# Mutations in a minibinder against a MORN repeat protein

The target is a MORN repeat protein from Cetobacterium, possibly a single domain of it.

Target sequence: MKKFIFFICLILQACSNEENTRIDELYYNKVDGLFYKINENKPFSGTAFKTINDNKKITIWNYKNGKNDGVCKNFYENGNIKFYGEFKDGLPDGVIKEYNSNGFLILEENFKSGILNGIKKEFYENGNIKTLETYKNDFLHGRRVTYYENGKEKVVENYENDKLIESAFKQNL

Starting binder sequence: MEKTVKLIVRGEIFEVPVSKFDEVIEELVKRGITEAVLVTEDGELYRVFFRVLPDGKIRIRLFLMSGPFRER

Predicted structure:
Amino acid sequence: MKKFIFFICLILQACSNEENTRIDELYYNKVDGLFYKINENKPFSGTAFKTINDNKKITIWNYKNGKNDGVCKNFYENGNIKFYGEFKDGLPDGVIKEYNSNGFLILEENFKSGILNGIKKEFYENGNIKTLETYKNDFLHGRRVTYYENGKEKVVENYENDKLIESAFKQNL
Amino acid sequence: MEKTVKLIVRGEIFEVPVSKFDEVIEELVKRGITEAVLVTEDGELYRVFFRVLPDGKIRIRLFLMSGPFRER
């Protein structure tokens, strides 16, 4: 097992013209807000990673000109994905997903240029939806539904610009 | 005894007790500041966004960044 993990890391280093950088080789410059590689004067572009237990990657982040750009992932120590995020120019742009350590999706959000836009879902650990929310330009706008753990609707709401317009409660019979 | 976090705002570092976090965010928003960087005790970085909702409440979102923070 260590031999295969080691081999995968060697292949990535040998076959890539991209920077193959560890996270702890980066600095965050608090003045300009950009990430730099140690001893370099230009903002970092490339993939950076953090490992545990001899090259098991638990963090894989992509950067362009010192900012998060592209897909970013974190993993639990058990190898299950913890976080998946799509970023552009340092901002969430696309899908953000969070998982529990058992591999179940617990949160899904949709962003446009750092602003929540589209459907947001929270999940019970059994995989059923707990909350579904509709966002437009970072405000609740449209349906908001909370569910019982068995998947039945519990509260159904309609929002306009974060203002509750109507609400209905449904008993779990 | 009380835990603190560091906030980076426009290149300056502020030590903020966790219990005072919301009050600090309110003050930042009053100054027209809509984002910051949070630094944990373990040196992890989070981008923090603030947005004023129609009812006047402030929504806060955190996104994990990465890289060691080094104070110089």
């Amino acid at each position: 097992m260590k031999k295969f993990i080691f081999f995968i890391c060697l292949i990535l280093q040998a076959c890539s013209n991209e920077e193959n950088t560890r996270i702890d080789e980066l600095y965050y410059n608090k003045v300009d807000g950009l990430f730099y590689k140690i001893n370099e004067n230009k903002p970092f572009s490339g993939t950076a990673f953090k490992t545990i237990n001899d090259n098991k990657k638990i963090t894989i982040w992509n950067y362009k000109n010192g900012k998060n750009d592209g897909v970013c992932k974190n993993f639990y120590e058990n190898g299950n994905i913890k976080f998946y995020g799509e970023f552009k120019d340092g901002l969430p742009d696309g899908v953000i997903k969070e998982y529990n350590s058992n591999g179940f999706l617990i949160l899904e959000e949709n962003f446009k240029s750092g602003i929540l836009n589209g459907i947001k879902k929270e999940f019970y650990e059994n995989g059923n939806i707990k909350t579904l929310e509709t966002y437009k330009n970072d405000f609740l706008h449209g349906r908001r539904v909370t569910y019982y753990e068995n998947g039945k609707e519990k509260v159904v709401e309609n929002y306009e610009n974060d203002k509750l317009i109507e609400s209905a409660f449904k008993q779990n019979l | 005894m009380e835990k603190t976090v560091k906030l980076i705002v426009r290149g300056e570092i502020f030590e903020v007790p966790v219990s005072k976090f919301d009050e600090v965010i309110e003050e930042l928003v009053k100054r027209g500041i809509t984002e910051a960087v949070l630094v944990t005790e373990d040196g992890e970085l989070y981008r923090v966004f603030f947005r004023v909702l129609p009812d006047g409440k402030i929504r806060i979102r955190l996104f994990l960044m990465s890289g060691p923070f080094r104070e110089r």

All structures and changes in binding described here are computed predictions, and none has been tested by experiment.

Trial 1. The starting binder receives isoleucine in place of Val37 and tyrosine in place of Phe69. It is predicted to bind about as tightly as before. Both original side chains, one on the third strand and one in the C-terminal loop, rest against the target's Tyr28, and their replacements only graze it. The added methyl and hydroxyl groups find no new partners, and the starting design remains the running best.

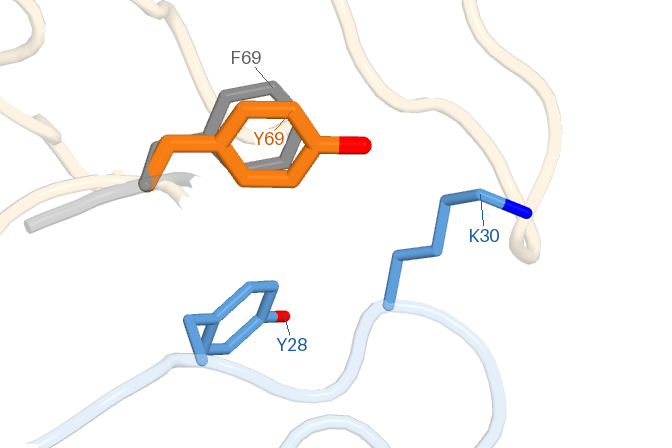
Tyrosine in place of Phe69 near the target's Tyr28 and Lys30, with the old side chain gray, the new one orange and target residues blue. Here and below, any dashes link polar atoms that lie close in one sampled model; the text follows the consensus of the predictions, so the two can differ.

Trial 2. With tyrosine in place of Arg61 and methionine in place of Phe63, the binder is predicted to bind more weakly. On its fifth strand, Arg61 lies against the target's Leu116 and forms a salt bridge with Asp138, while Phe63 covers the target's Pro92 and Phe111. The mutant cannot be placed on the target with confidence, so its contacts are unknown. Removing a positive charge and a rigid nonpolar ring could each do harm, and both mutations are discarded.

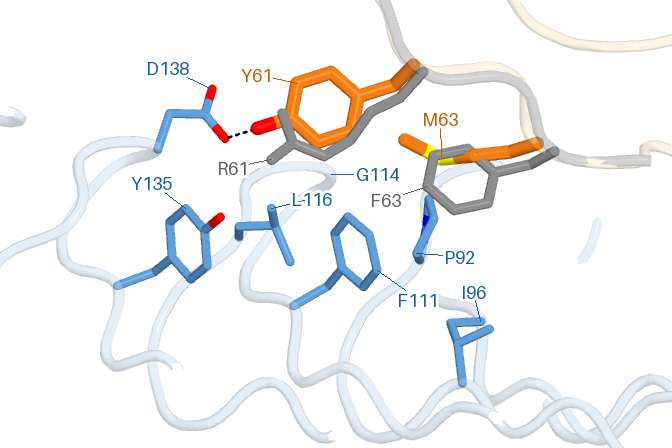
Tyrosine in place of Arg61 and methionine in place of Phe63, with target residues including Pro92, Phe111, Leu116 and Asp138.

Trial 3. Methionine goes in place of Phe49, on the fourth strand, and the design is predicted to bind more tightly. The phenylalanine leans on the target's Leu91, which the methionine hardly reaches, and the binder's Ser66 loses a hydrogen bond to the target's Tyr63. These contacts do not explain the gain, although a slimmer side chain may be easier to accommodate here. The mutant becomes the running best.

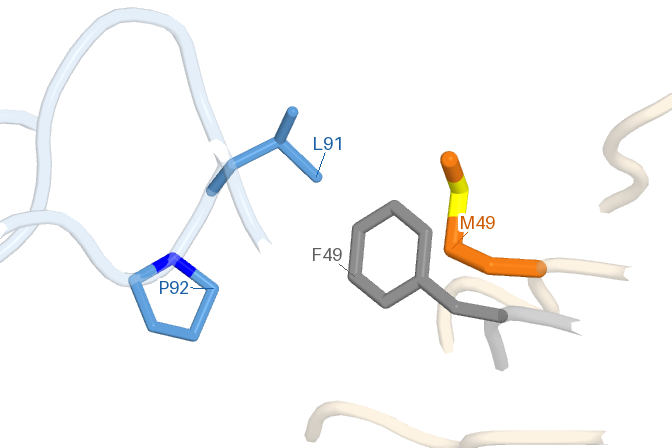
Methionine in place of Phe49, beside the target's Leu91 and Pro92.

Trial 4. This trial combines proline in place of Glu41, serine in place of Pro54, proline in place of Leu64 and lysine in place of Pro68. Together they are predicted to make the binder bind more tightly. Position 41 has no lasting contact in either form, and position 54 gives up the target's Phe139 for a light touch on Asp162. Pro64 keeps the leucine's contact with the target's Trp61 and adds Phe83. Where Pro68 meets the target's Ile23, Lys68 lies along Asp24 and Tyr27 and forms backbone hydrogen bonds with Leu26 and Tyr28, though it comes near the like charge of the target's Lys50. Unlike proline, lysine has a backbone NH to donate, which plausibly helps the loop pair with the target's strand. The binder's Arg61 also leaves the target's Leu116 and Asp138 for salt bridges with Glu98 and Glu109. No single mutation can be credited, and all four are carried forward.

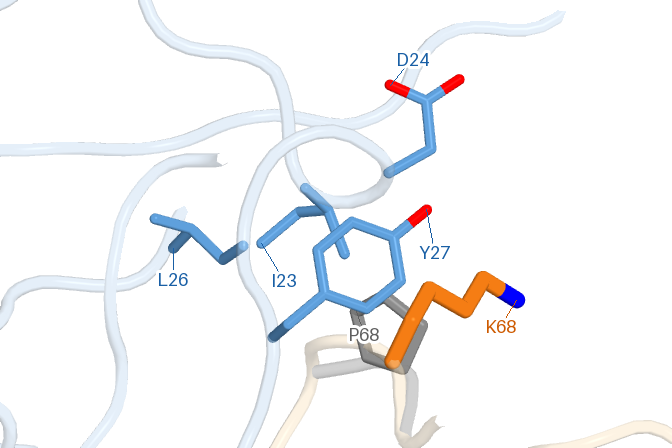
Lysine in place of Pro68, with the target's Ile23, Asp24, Leu26 and Tyr27.

Trial 5. Aspartate in place of Glu44, together with tyrosine in place of Phe63, gives a design predicted to bind more weakly than the running best. On the fourth strand, Glu44 only brushes the target's Lys50, and the shorter aspartate has no steady partner. Phe63 sits among the target's Pro92, Ile96 and Phe111, whereas tyrosine loses Ile96. The binder's Arg61 swings back to the target's Leu116 and Asp138, and Met65 of the binder loses a backbone hydrogen bond to the target's Asn68. A hydroxyl may be unwelcome in this nonpolar patch, but its effect is not isolated. Neither mutation is kept.

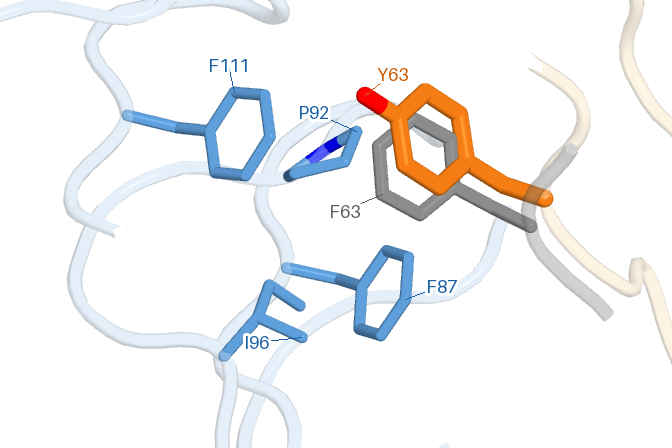
Tyrosine in place of Phe63, among the target's Phe87, Pro92, Ile96 and Phe111.

Trial 6. With leucine in place of Met49, the design is predicted to bind more tightly. Methionine by now rests on the target's Gly114, and leucine retains that contact while also reaching Pro92. The binder's Ser54 settles against the target's Asp162, and its Ser66 loses a backbone hydrogen bond to the target's Tyr63. Leucine's compact, forked end probably fits between these target loops better than either flexible methionine or bulky phenylalanine. It joins the running best.

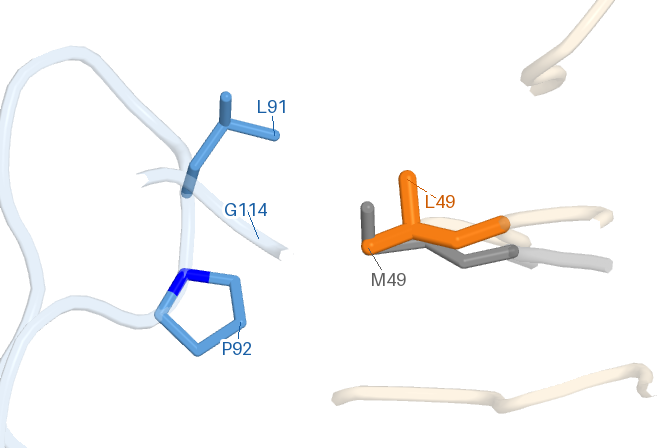
Leucine in place of Met49, with the target's Leu91, Pro92 and Gly114.

Trial 7. Tyrosine in place of Phe69 returns, this time alone, and the mutant is predicted to bind more weakly. Either ring lies against the target's Tyr28 and Lys30, and the only contact lost is between the binder's Ser66 and the target's Ile23. The hydroxyl gains no hydrogen bond to repay any loss of water around it. That cost may depend on context, since the same mutation was part of a neutral pair in trial 1. Phe69 stays.

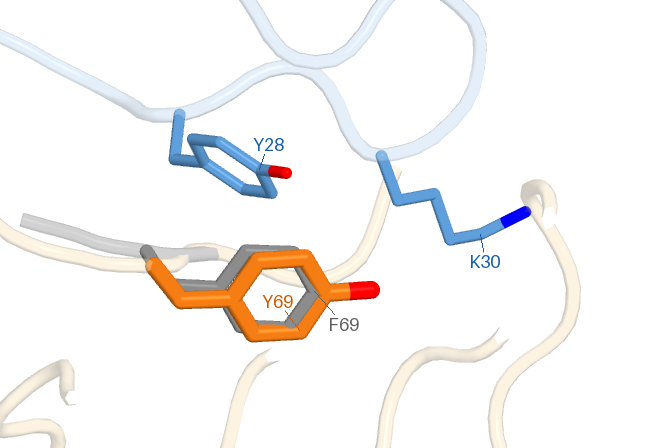
Tyrosine in place of Phe69, next to the target's Tyr28 and Lys30.

Trial 8. The fourth strand takes asparagine in place of Gly43 and methionine in place of Leu45. The result is predicted to bind more weakly. Position 43 stays clear of the target. Leu45 spans the target's Tyr28 and Phe35, but methionine retains only Tyr28. The binder's Met65 loses backbone hydrogen bonds to the target's Tyr63 and Asn68, although Ser54 and Ser66 of the binder gain such bonds. Poorer coverage of the aromatic patch could be responsible, as could losing glycine's backbone freedom. The running best is unchanged.

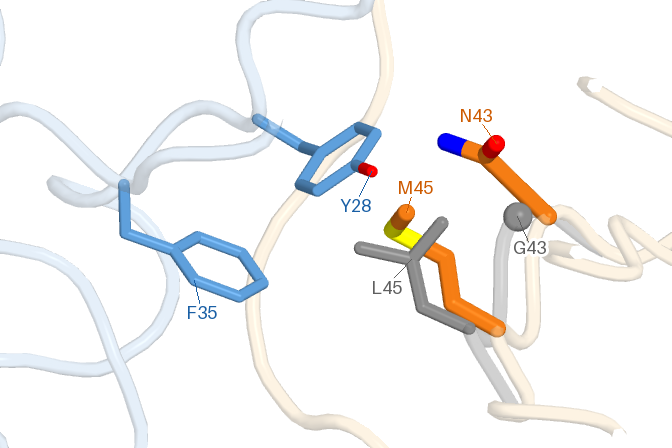
Methionine in place of Leu45 and asparagine in place of Gly43, with the target's Tyr28 and Phe35.

Trial 9. Given isoleucine in place of both Leu49 and Lys68, the binder is predicted to bind more weakly. Ile49 loses the target's Pro92 and Gly114 and only skims Leu91, while the binder's Phe63 slips off the target's Ile96. Ile68 preserves the lysine's packing and backbone hydrogen bonds, without its repulsion from the target's Lys50. This points tentatively to position 49, where branching close to the backbone may shorten the side chain's reach. Both mutations are set aside.

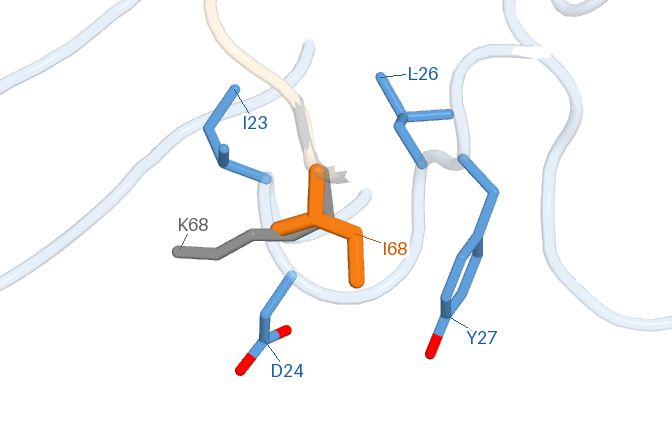
Isoleucine in place of Lys68, with the target's Ile23, Asp24, Leu26 and Tyr27.

Trial 10. Histidine goes in place of Ile8 and glutamate in place of Lys68. This design is predicted to bind far more weakly. On the first strand, His8 keeps the isoleucine's contacts with the target's Tyr28 and Lys30 and adds hydrogen bonds to Tyr28 and the Lys30 backbone, but the binder's Gly11 loses its own backbone bond to Lys30. Glu68 keeps the backbone pairing, loses the target's Tyr27 and brings a negative charge beside Asp24. Charge repulsion or the burial of a polar ring may outweigh the new bonds. The pair is dropped.

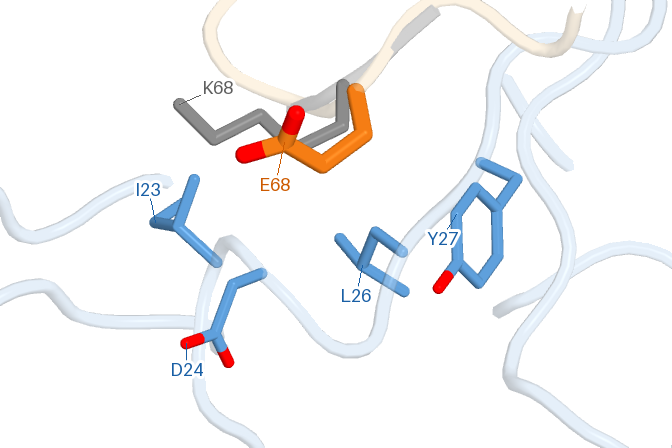
Glutamate in place of Lys68, with the target's Ile23, Asp24, Leu26 and Tyr27.

Trial 11. Arginine in place of Val37 yields a mutant predicted to bind far more weakly. Like valine, it touches the target's Tyr28, and it adds a hydrogen bond there. However, the binder's Ser54 and Phe63 lose contact with the target's Asp162 and Phe87, respectively, and its Met65 loses a backbone bond to the target's Tyr63. A long, charged side chain seems to unsettle a site that accepts valine and, in trial 1, isoleucine. Val37 is retained.

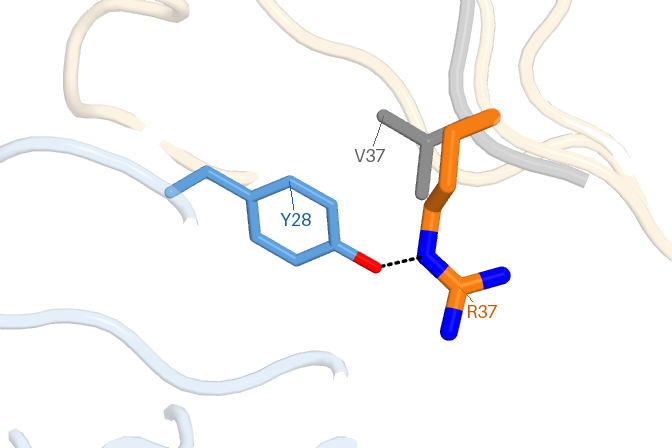
Arginine in place of Val37, beside the target's Tyr28.

Trial 12. With alanine in place of Val29 and glutamate in place of Leu62, the design is predicted to bind more tightly. Neither position, in the helix and the fifth strand respectively, touches the target steadily before or after. The binder's Arg59 gains contact with the target's Leu116, while its Ser54 and Ser66 lose the target's Asp162 and Ile23. These shifts offer no clear explanation, and the effect may act through the binder's own fold. Both mutations enter the running best.

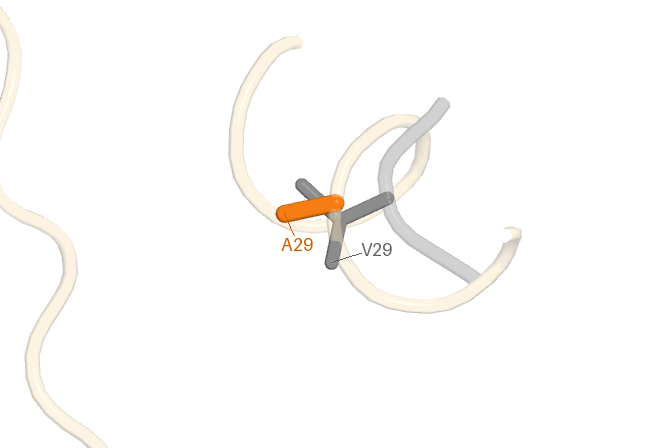
Alanine in place of Val29, with no target residue near enough to be drawn.

Trial 13. The binder with tyrosine in place of Met65 is predicted to bind far more weakly. In the C-terminal loop, methionine lies against the target's Tyr28 and Phe35 while its backbone forms hydrogen bonds with Trp61, Tyr63 and Asn68. Tyrosine keeps the aromatic neighbors and touches Asn68, but all those bonds disappear, and the binder's Phe63 loses the target's Phe87. The rigid ring probably displaces the loop, which new contacts at the binder's Ser66 do not offset. Met65 remains.

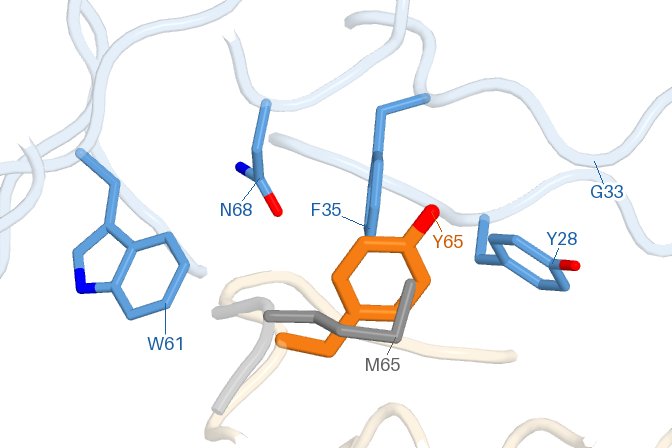
Tyrosine in place of Met65, with target residues including Tyr28, Phe35, Trp61 and Asn68.

Trial 14. Aspartate is put in place of Ser66, and the design is predicted to bind more weakly. Serine sits against the target's Trp61, and aspartate additionally reaches Ile23 and Thr59, while the binder's Phe63 gains the target's Phe83. The likely drawback is a carboxylate pressed into largely nonpolar surroundings without a salt bridge. The running best keeps its serine.

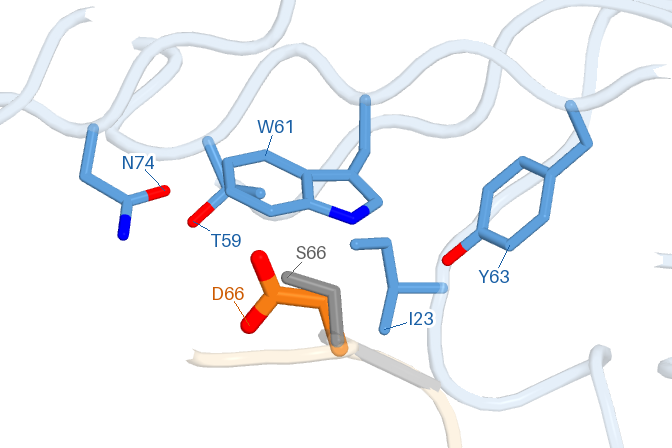
Aspartate in place of Ser66, with target residues including Ile23, Thr59 and Trp61.

Trial 15. With isoleucine in place of Phe69, the binder is predicted to bind more weakly. The phenyl ring covers the target's Tyr28 and Lys30, whereas isoleucine makes only glancing contact with Tyr27 and Tyr28. The binder's Ser66 regains a backbone hydrogen bond to the target's Tyr63. Read with the tyrosine trials, this suggests that a flat, wholly nonpolar ring suits the position best, and Phe69 is kept.

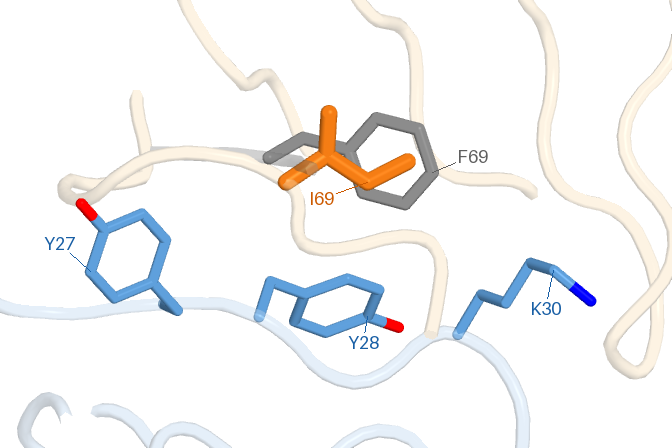
Isoleucine in place of Phe69, with the target's Tyr27, Tyr28 and Lys30.

The best design overall comes from trial 12. It carries Ala29, Pro41, Leu49, Ser54, Glu62, Pro64 and Lys68, has a confidently modeled interface, and is predicted to bind far more tightly than the starting design.

Final binder sequence: MEKTVKLIVRGEIFEVPVSKFDEVIEELAKRGITEAVLVTPDGELYRVLFRVLSDGKIRIREFPMSGKFRER

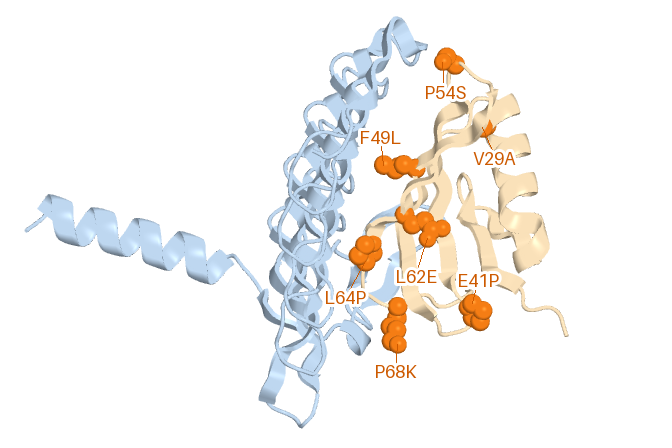
The final complex, with the target pale blue, the binder pale orange and side chains that differ from the start as orange spheres.

Against this target, the predictions favor well-fitted nonpolar side chains over two patches. Around the target's Tyr28, Lys30 and Phe35, the binder uses aliphatic Ile8, Ile13, Val37 and Leu45, flexible Met65 and aromatic Phe69. Around the target's Pro92, it uses Leu49, which reaches Leu91 and Gly114, and Phe63, which reaches Phe87, Ile96 and Phe111. Nearby acidic residues call for positive charge: the binder's Arg51 and Arg59 pair with the target's Asp138, and its Arg61 with Glu98 and Glu109. The C-terminal loop appears to need its backbone hydrogen bonds at positions 65 and 68, with small, uncharged Ser66 and the preceding Pro64 against the target's Trp61.

The predictions disfavor arginine at binder position 37, tyrosine at 65, aspartate at 66, and tyrosine or isoleucine at 69. Replacements for Ile8, Leu45, Arg61, Phe63 and Lys68 fare poorly too, though only tested alongside other mutations. An extra hydrogen bond or contact is not in itself a sign of tighter predicted binding, particularly when it brings charge or bulk to a nonpolar site.